# Mutating a nanobody against a Rhodococcus HNH protein

A proline sits in a short loop between helical stretches of our target, an HNH domain-containing protein from Rhodococcus sp. 1163. All structures and binding effects here are computed, and only experiments could confirm them.

Target: MLSVSFGDVEHIKPKSKFPDEVVKWSNLTLACQRCNNAKLDYYSDVESILNPYIDDPLDHLIFAGDLIYHKPGSVMGYTTVSQLKLSRLELVAARRRRLDLIATQLRNIEVAPNCEIASTLREMLLDDYKSGEFRNSVRSILSMHGFPATELDDSPVIV

Starting nanobody: QVQLQESGGGLVQPGGSLRLSCAASGSISSYVFTGWYRQPPGKQREWVATILSSGKTFYADSVKGRFAISRDNAKNTVYLQMNDLKPEDTAVYYCNAVDQYEESWGQGTQVTVSS

The two are predicted to dock like this:
Amino acid sequence: MLSVSFGDVEHIKPKSKFPDEVVKWSNLTLACQRCNNAKLDYYSDVESILNPYIDDPLDHLIFAGDLIYHKPGSVMGYTTVSQLKLSRLELVAARRRRLDLIATQLRNIEVAPNCEIASTLREMLLDDYKSGEFRNSVRSILSMHGFPATELDDSPVIV
Amino acid sequence: QVQLQESGGGLVQPGGSLRLSCAASGSISSYVFTGWYRQPPGKQREWVATILSSGKTFYADSVKGRFAISRDNAKNTVYLQMNDLKPEDTAVYYCNAVDQYEESWGQGTQVTVSS
Repeated sequence: MLSVSFGDVEHIKPKSKFPDEVVKWSNLTLACQRCNNAKLDYYSDVESILNPYIDDPLDHLIFAGDLIYHKPGSVMGYTTVSQLKLSRLELVAARRRRLDLIATQLRNIEVAPNCEIASTLREMLLDDYKSGEFRNSVRSILSMHGFPATELDDSPVIV
Repeated sequence: QVQLQESGGGLVQPGGSLRLSCAASGSISSYVFTGWYRQPPGKQREWVATILSSGKTFYADSVKGRFAISRDNAKNTVYLQMNDLKPEDTAVYYCNAVDQYEESWGQGTQVTVSS
């Protein structure tokens, strides 16, 4: 797969102090070839970079379509965005491509021939959201289209 | 905008079968919905079956188990296999193709199921 969501396994902190954190960061694309260089430069004794096993990204980041911002007052959010360069053009473009596919599915629901087909397409969209990349970016768009929070729950079904 | 042309209609006895074809003048691969509607005598047009570009199929309750829609993108054709036909299946059958920008309809083909 040539998406920005990775095949690479990354350690965020020294193994001796933290469990191995093999993670597809489906809500964030942090472990790519381009993220490896930024991570090497920043490694230290600091727990300032968001760890999806421990931290909730929504407490620290704001997802607005293909853009990501830190929440006001969140040092972890600021550090994560800046040190991992989450706003770099390749990642924004990758998120944009994903959101374009989401937008197409939303339009298909809108123009579906009847309610049964619309409902089926909606279920397929939610399944794609839950299993696909850039989950929090997609969530921000679905929320704007009136999907209730109960359907957009960030359940950690990664077990 | 593609042009759609139905064929395969006709007169058939109850319990019989017909296969409708809908030939498109160009590629239908980008059309997310292709399908069939019918208009019974004196009634409004009603939805019959749809096949998505992914191949997933949907049917009205009145035809489930008796009708099968299929799509051949290489031939730019959509088919409706109609089995175990009943008098209430008598209608003009229309195919259509829909994408996010346009909706195309055929002229219709008559199906008559009569004992």

Residues are numbered sequentially along each chain. The proline is target P113, flanked by helices bearing T104, R107, N108 and V111 on one side and I117, T120 and L121 on the other. Each candidate mutates the current lead, initially the starting nanobody.

## F58L + Y59N

Problem: What happens to binding with F58L + Y59N?

Solution: It is predicted to weaken. In CDR2, binder F58 rests against target I117 and T120, while binder Y59 makes no steady contact. The candidate cannot be placed reliably, perhaps because leucine lacks the ring's broad surface.

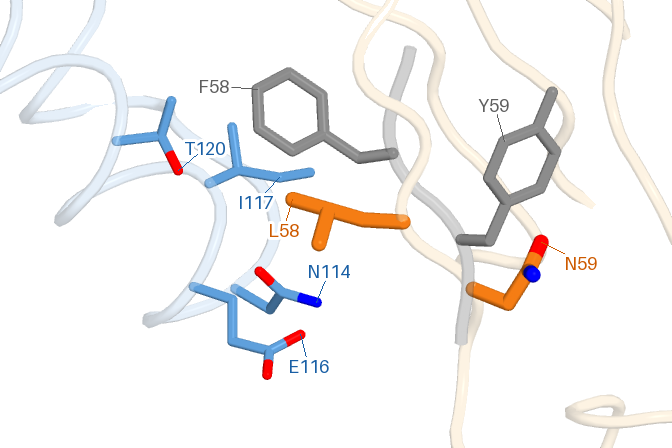
F58L + Y59N near target I117 and T120, with old side chains gray, new ones orange and target residues blue. These views use one predicted model apiece and draw its polar contacts as dashes; the text counts only contacts that most of the models share.

## S29A + V32A

Problem: Would S29A + V32A outcompete the current lead?

Solution: Plausibly not; they look evenly matched in prediction. In CDR1, binder position 29 has no steady contact either way, and A32 touches target N108 as valine did. Binder Q100 gains a hydrogen bond to target T104, but the lead stays.

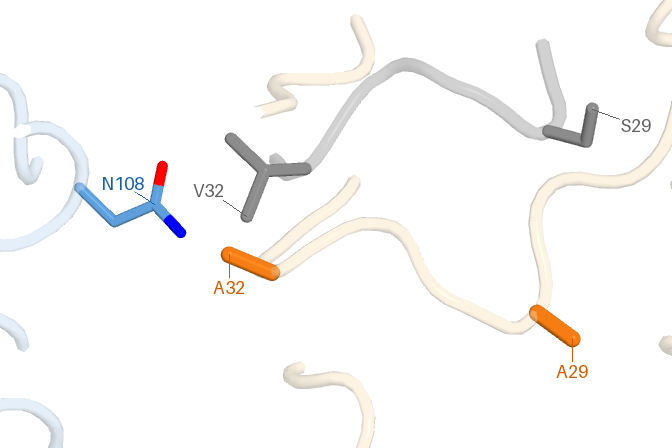
S29A + V32A, with target N108.

## F33Y + F58M

Problem: True or false: F33Y + F58M weakens binding.

Solution: True, as modelled. Binder F33 in CDR1 lies against target N108, A112, P113 and L121, and the candidate's contacts are uncertain. Losing the binder's F58 ring is a possible cause, but the two mutations cannot be separated.

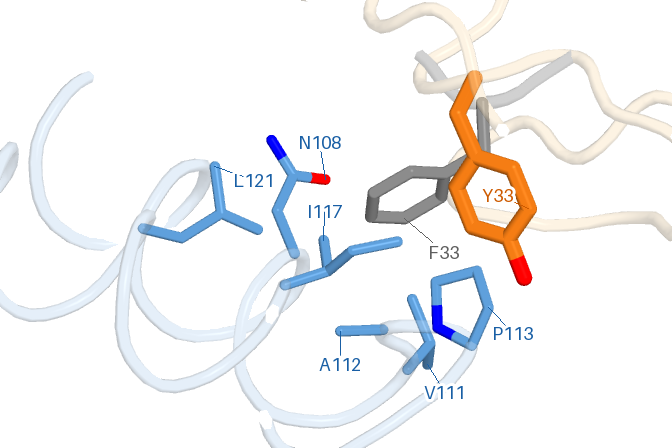
F33Y overlaid on the lead's pose, near target N108, A112, P113 and L121.

## T50Q + K56A

Problem: Is T50Q + K56A worse at binding than the current lead?

Solution: Yes, far worse in prediction, with no dependable placement. In CDR2, binder T50 touches target I117, and binder K56 touches target T120. Glutamine may be too long and polar beside isoleucine, while alanine gives up lysine's reach.

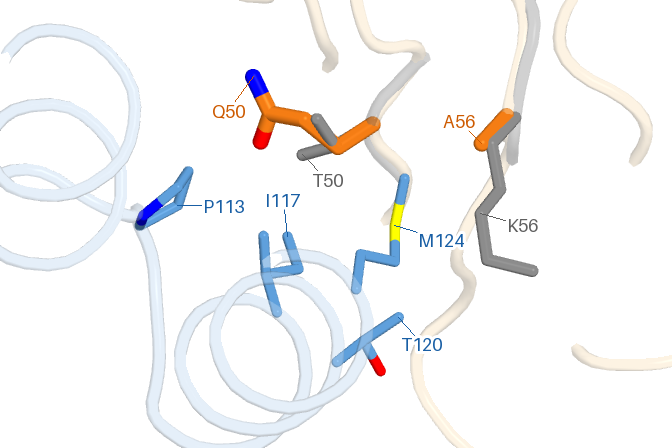
T50Q + K56A overlaid on the lead's pose, near target I117 and T120.

## F58A + Y59E

Problem: Does F58A + Y59E push affinity up or down?

Solution: Down, by computation, and the binding mode is unresolved. Alanine removes the ring covering target I117 and T120, plausibly costing hydrophobic contact, though the added charge may also matter.

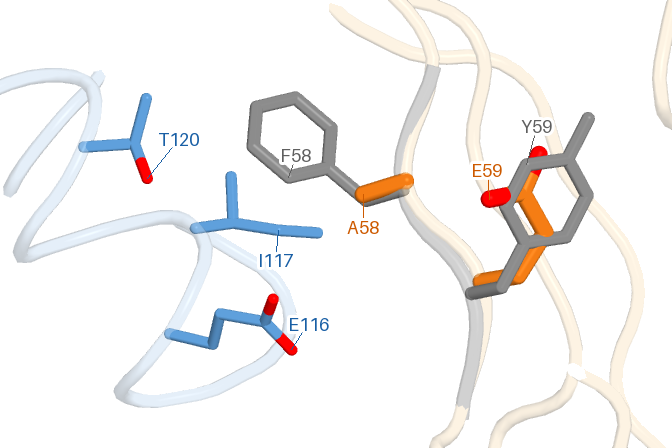
F58A + Y59E overlaid on the lead's pose, near target E116, I117 and T120.

## L52P + Y59F

Problem: What does L52P + Y59F do to binding?

Solution: Predicted binding gets weaker, and no clear arrangement emerges. Binder L52 only grazes target L121, so lost contact explains little. Proline might distort the CDR2 backbone.

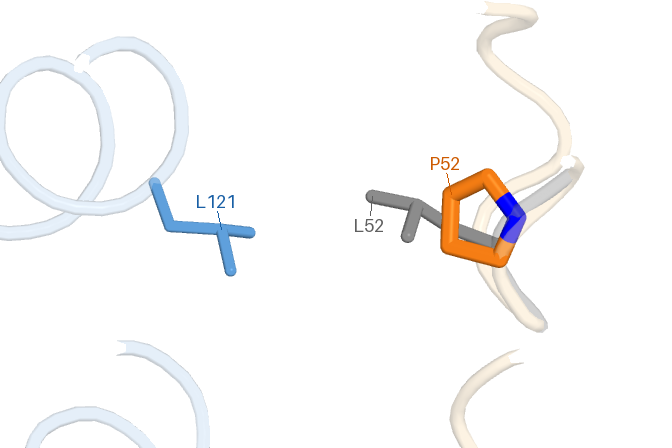
L52P overlaid on the lead's pose, near target L121.

## V32S + F58T

Problem: Would V32S + F58T beat the current lead to the target?

Solution: No, it is expected to lose. Small polar side chains replace hydrophobic ones facing target N108, I117 and T120, and the fit becomes uncertain. Every candidate lacking binder F58 has slipped, which implicates the ring without isolating it.

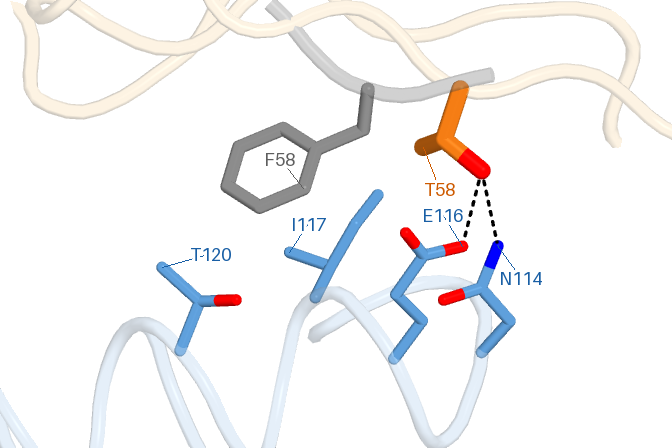
F58T near target I117 and T120.

## V32A + Q100R

Problem: True or false: V32A + Q100R makes a weaker binder.

Solution: False, it is predicted to bind more strongly and becomes the current lead. Binder A32 still touches target N108. In CDR3, Q100 only brushed target R107, whereas R100 lies along target T104 and makes a backbone hydrogen bond to target N108. Binder Y101 also gains contact with target R107. V32A changed little alongside S29A, so arginine's long side chain is the likelier contributor.

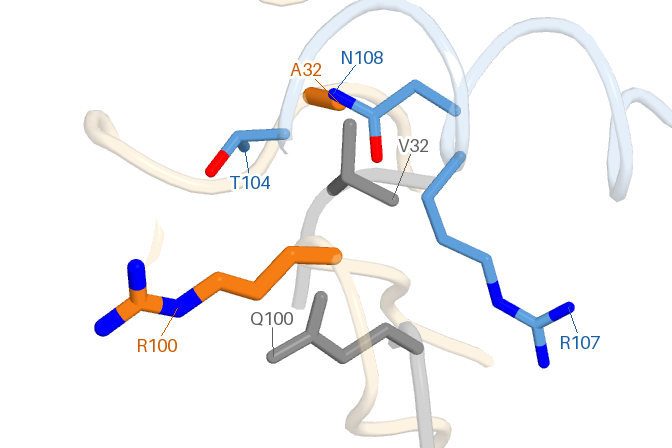
V32A + Q100R, with target T104, R107 and N108.

## T50G + D99P

Problem: Does T50G + D99P bind worse than the current lead?

Solution: Yes, much worse as modelled, with no trustworthy placement. Glycine removes the side chain meeting target I117. Binder D99 only skims target T104 and N108, but proline could reshape CDR3.

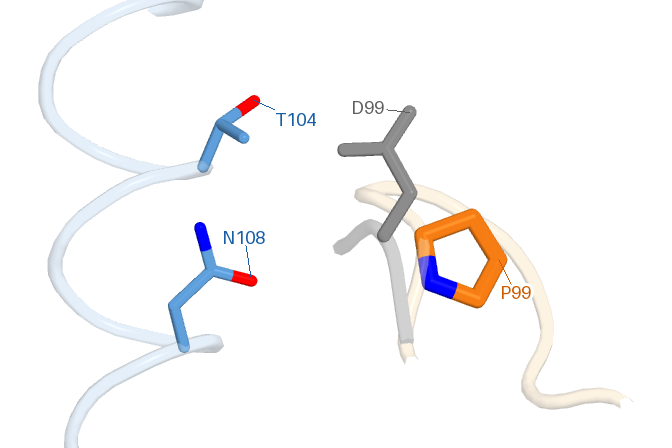
D99P overlaid on the lead's pose, near target T104 and N108.

## A32L + D99S

Problem: Which way does A32L + D99S move affinity?

Solution: Sharply down in prediction, leaving the contacts undetermined. Leucine may crowd target N108, where alanine and valine both fit. Alternatively, binder D99 may support the shape of CDR3.

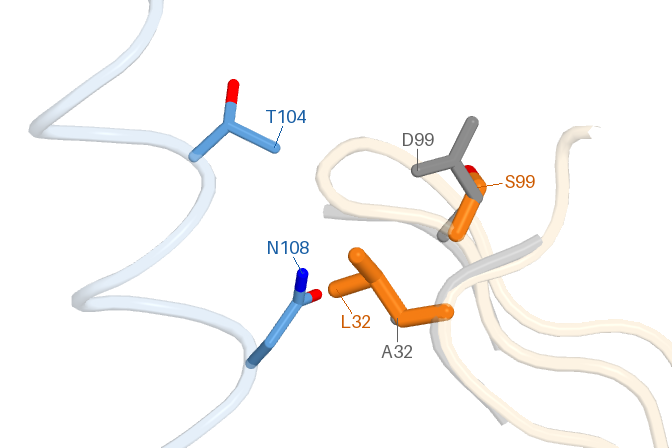
A32L + D99S overlaid on the lead's pose, near target T104 and N108.

## D99N + R100K

Problem: What happens to binding if we choose D99N + R100K?

Solution: Computed binding falls steeply, and the candidate finds no convincing position. Lysine keeps the charge but lacks arginine's flat tip, which may matter beside target T104. Binder D99 has also been replaced in several large losses, always with another mutation; its faint contacts do not explain this.

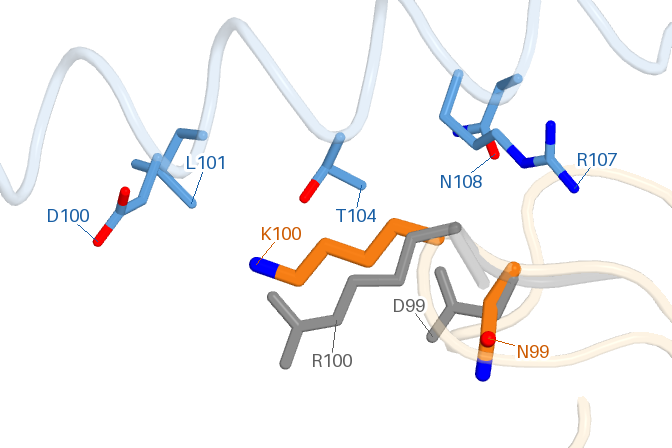
D99N + R100K overlaid on the lead's pose, near target T104, R107 and N108.

## F33Y + Y101G

Problem: Would F33Y + Y101G outcompete the current lead?

Solution: Plausibly yes; predicted binding improves, and both mutations carry forward. Binder F33 rested against target V111, A112, P113 and L121. Y33 keeps the last two contacts, touches target N108 and hydrogen-bonds to the backbone of N108, V111 and A112.

Binder G101 trades tyrosine's contact with target R107 for backbone hydrogen bonds to R107 and N108, perhaps by letting CDR3 approach more closely. Binder V98 also meets target V111. Neither mutation earns sole credit, but tyrosine's fit here suggests F58M contributed to the earlier F33Y + F58M loss.

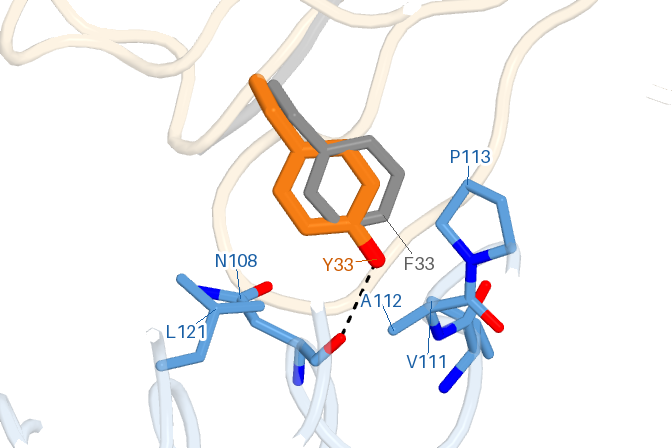
F33Y with target N108, V111, A112, P113 and L121.

## Y33F + T50V

Problem: True or false: Y33F + T50V weakens binding.

Solution: False; predicted binding barely shifts, and the lead stays. Binder F33 loses the hydrogen bonds but still covers target V111, A112, P113 and L121. Binder V50, shaped like threonine, keeps target I117, and binder L52 gains contact with target T120. Either the hydroxyl at 33 adds little or these changes offset its loss.

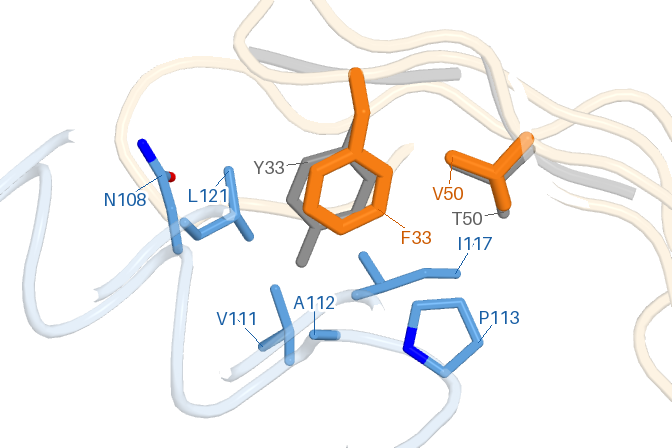
Y33F + T50V near target P113, I117 and L121.

## L52Q + R100K

Problem: Is L52Q + R100K a poorer binder than the current lead?

Solution: Yes, far poorer by computation, with no reliable binding geometry. Binder L52 now sits against target L121, a hydrophobic partner that glutamine probably suits less well. R100K again alters the side chain touching target T104, so either mutation could be responsible.

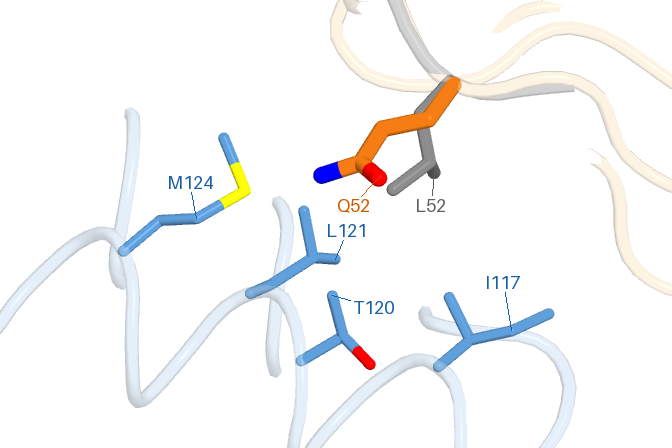
L52Q overlaid on the lead's pose, near target T120 and L121.

## S53N + E103H

Problem: Would you expect S53N + E103H to raise or lower affinity?

Solution: Predicted affinity rises, making this the current lead. Binder position 53 in CDR2 has no steady contact before or after. In CDR3, H103 retains glutamate's contact with target V111 and adds a hydrogen bond to its backbone. Binder R100 gains a backbone hydrogen bond to target R107, while binder V98 loses target V111. Histidine can donate a hydrogen bond where charged glutamate cannot, making it the likelier, though unisolated, cause.

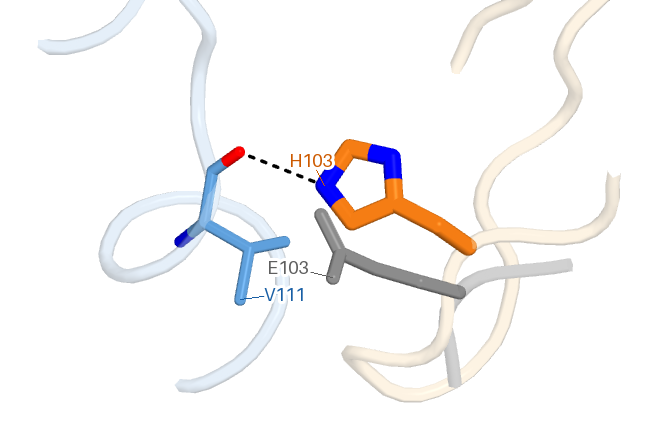
E103H with target V111.

## What this target wants

The best design carries V32A + F33Y + S53N + Q100R + Y101G + E103H. It is predicted to bind far better than the start, with moderate confidence in its interface.

Final nanobody: QVQLQESGGGLVQPGGSLRLSCAASGSISSYAYTGWYRQPPGKQREWVATILNSGKTFYADSVKGRFAISRDNAKNTVYLQMNDLKPEDTAVYYCNAVDRGEHSWGQGTQVTVSS

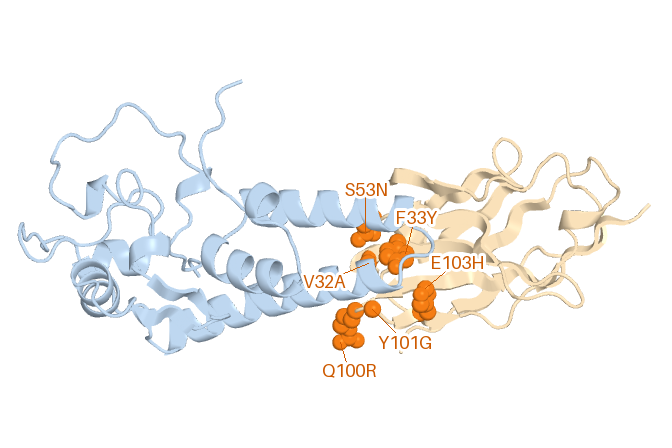
The final complex, with the target pale blue, the binder pale orange and mutated side chains as orange spheres.

The predictions favor an aromatic ring at binder position 33, tyrosine or phenylalanine, against target P113 and L121. The target's I117, T120 and L121 patch suits binder W47, L52 and F58, with compact threonine or valine at 50. Facing the other helix, they favor alanine or valine at binder 32, arginine at 100 against target T104, and glycine at 101 and histidine at 103 for hydrogen bonds around target N108 and V111.

They disfavor replacing binder F58, D99 or L52, putting glutamine or glycine at 50, leucine at 32, or lysine at 100. Each warning comes from paired mutations, so the blame for any single one remains an inference.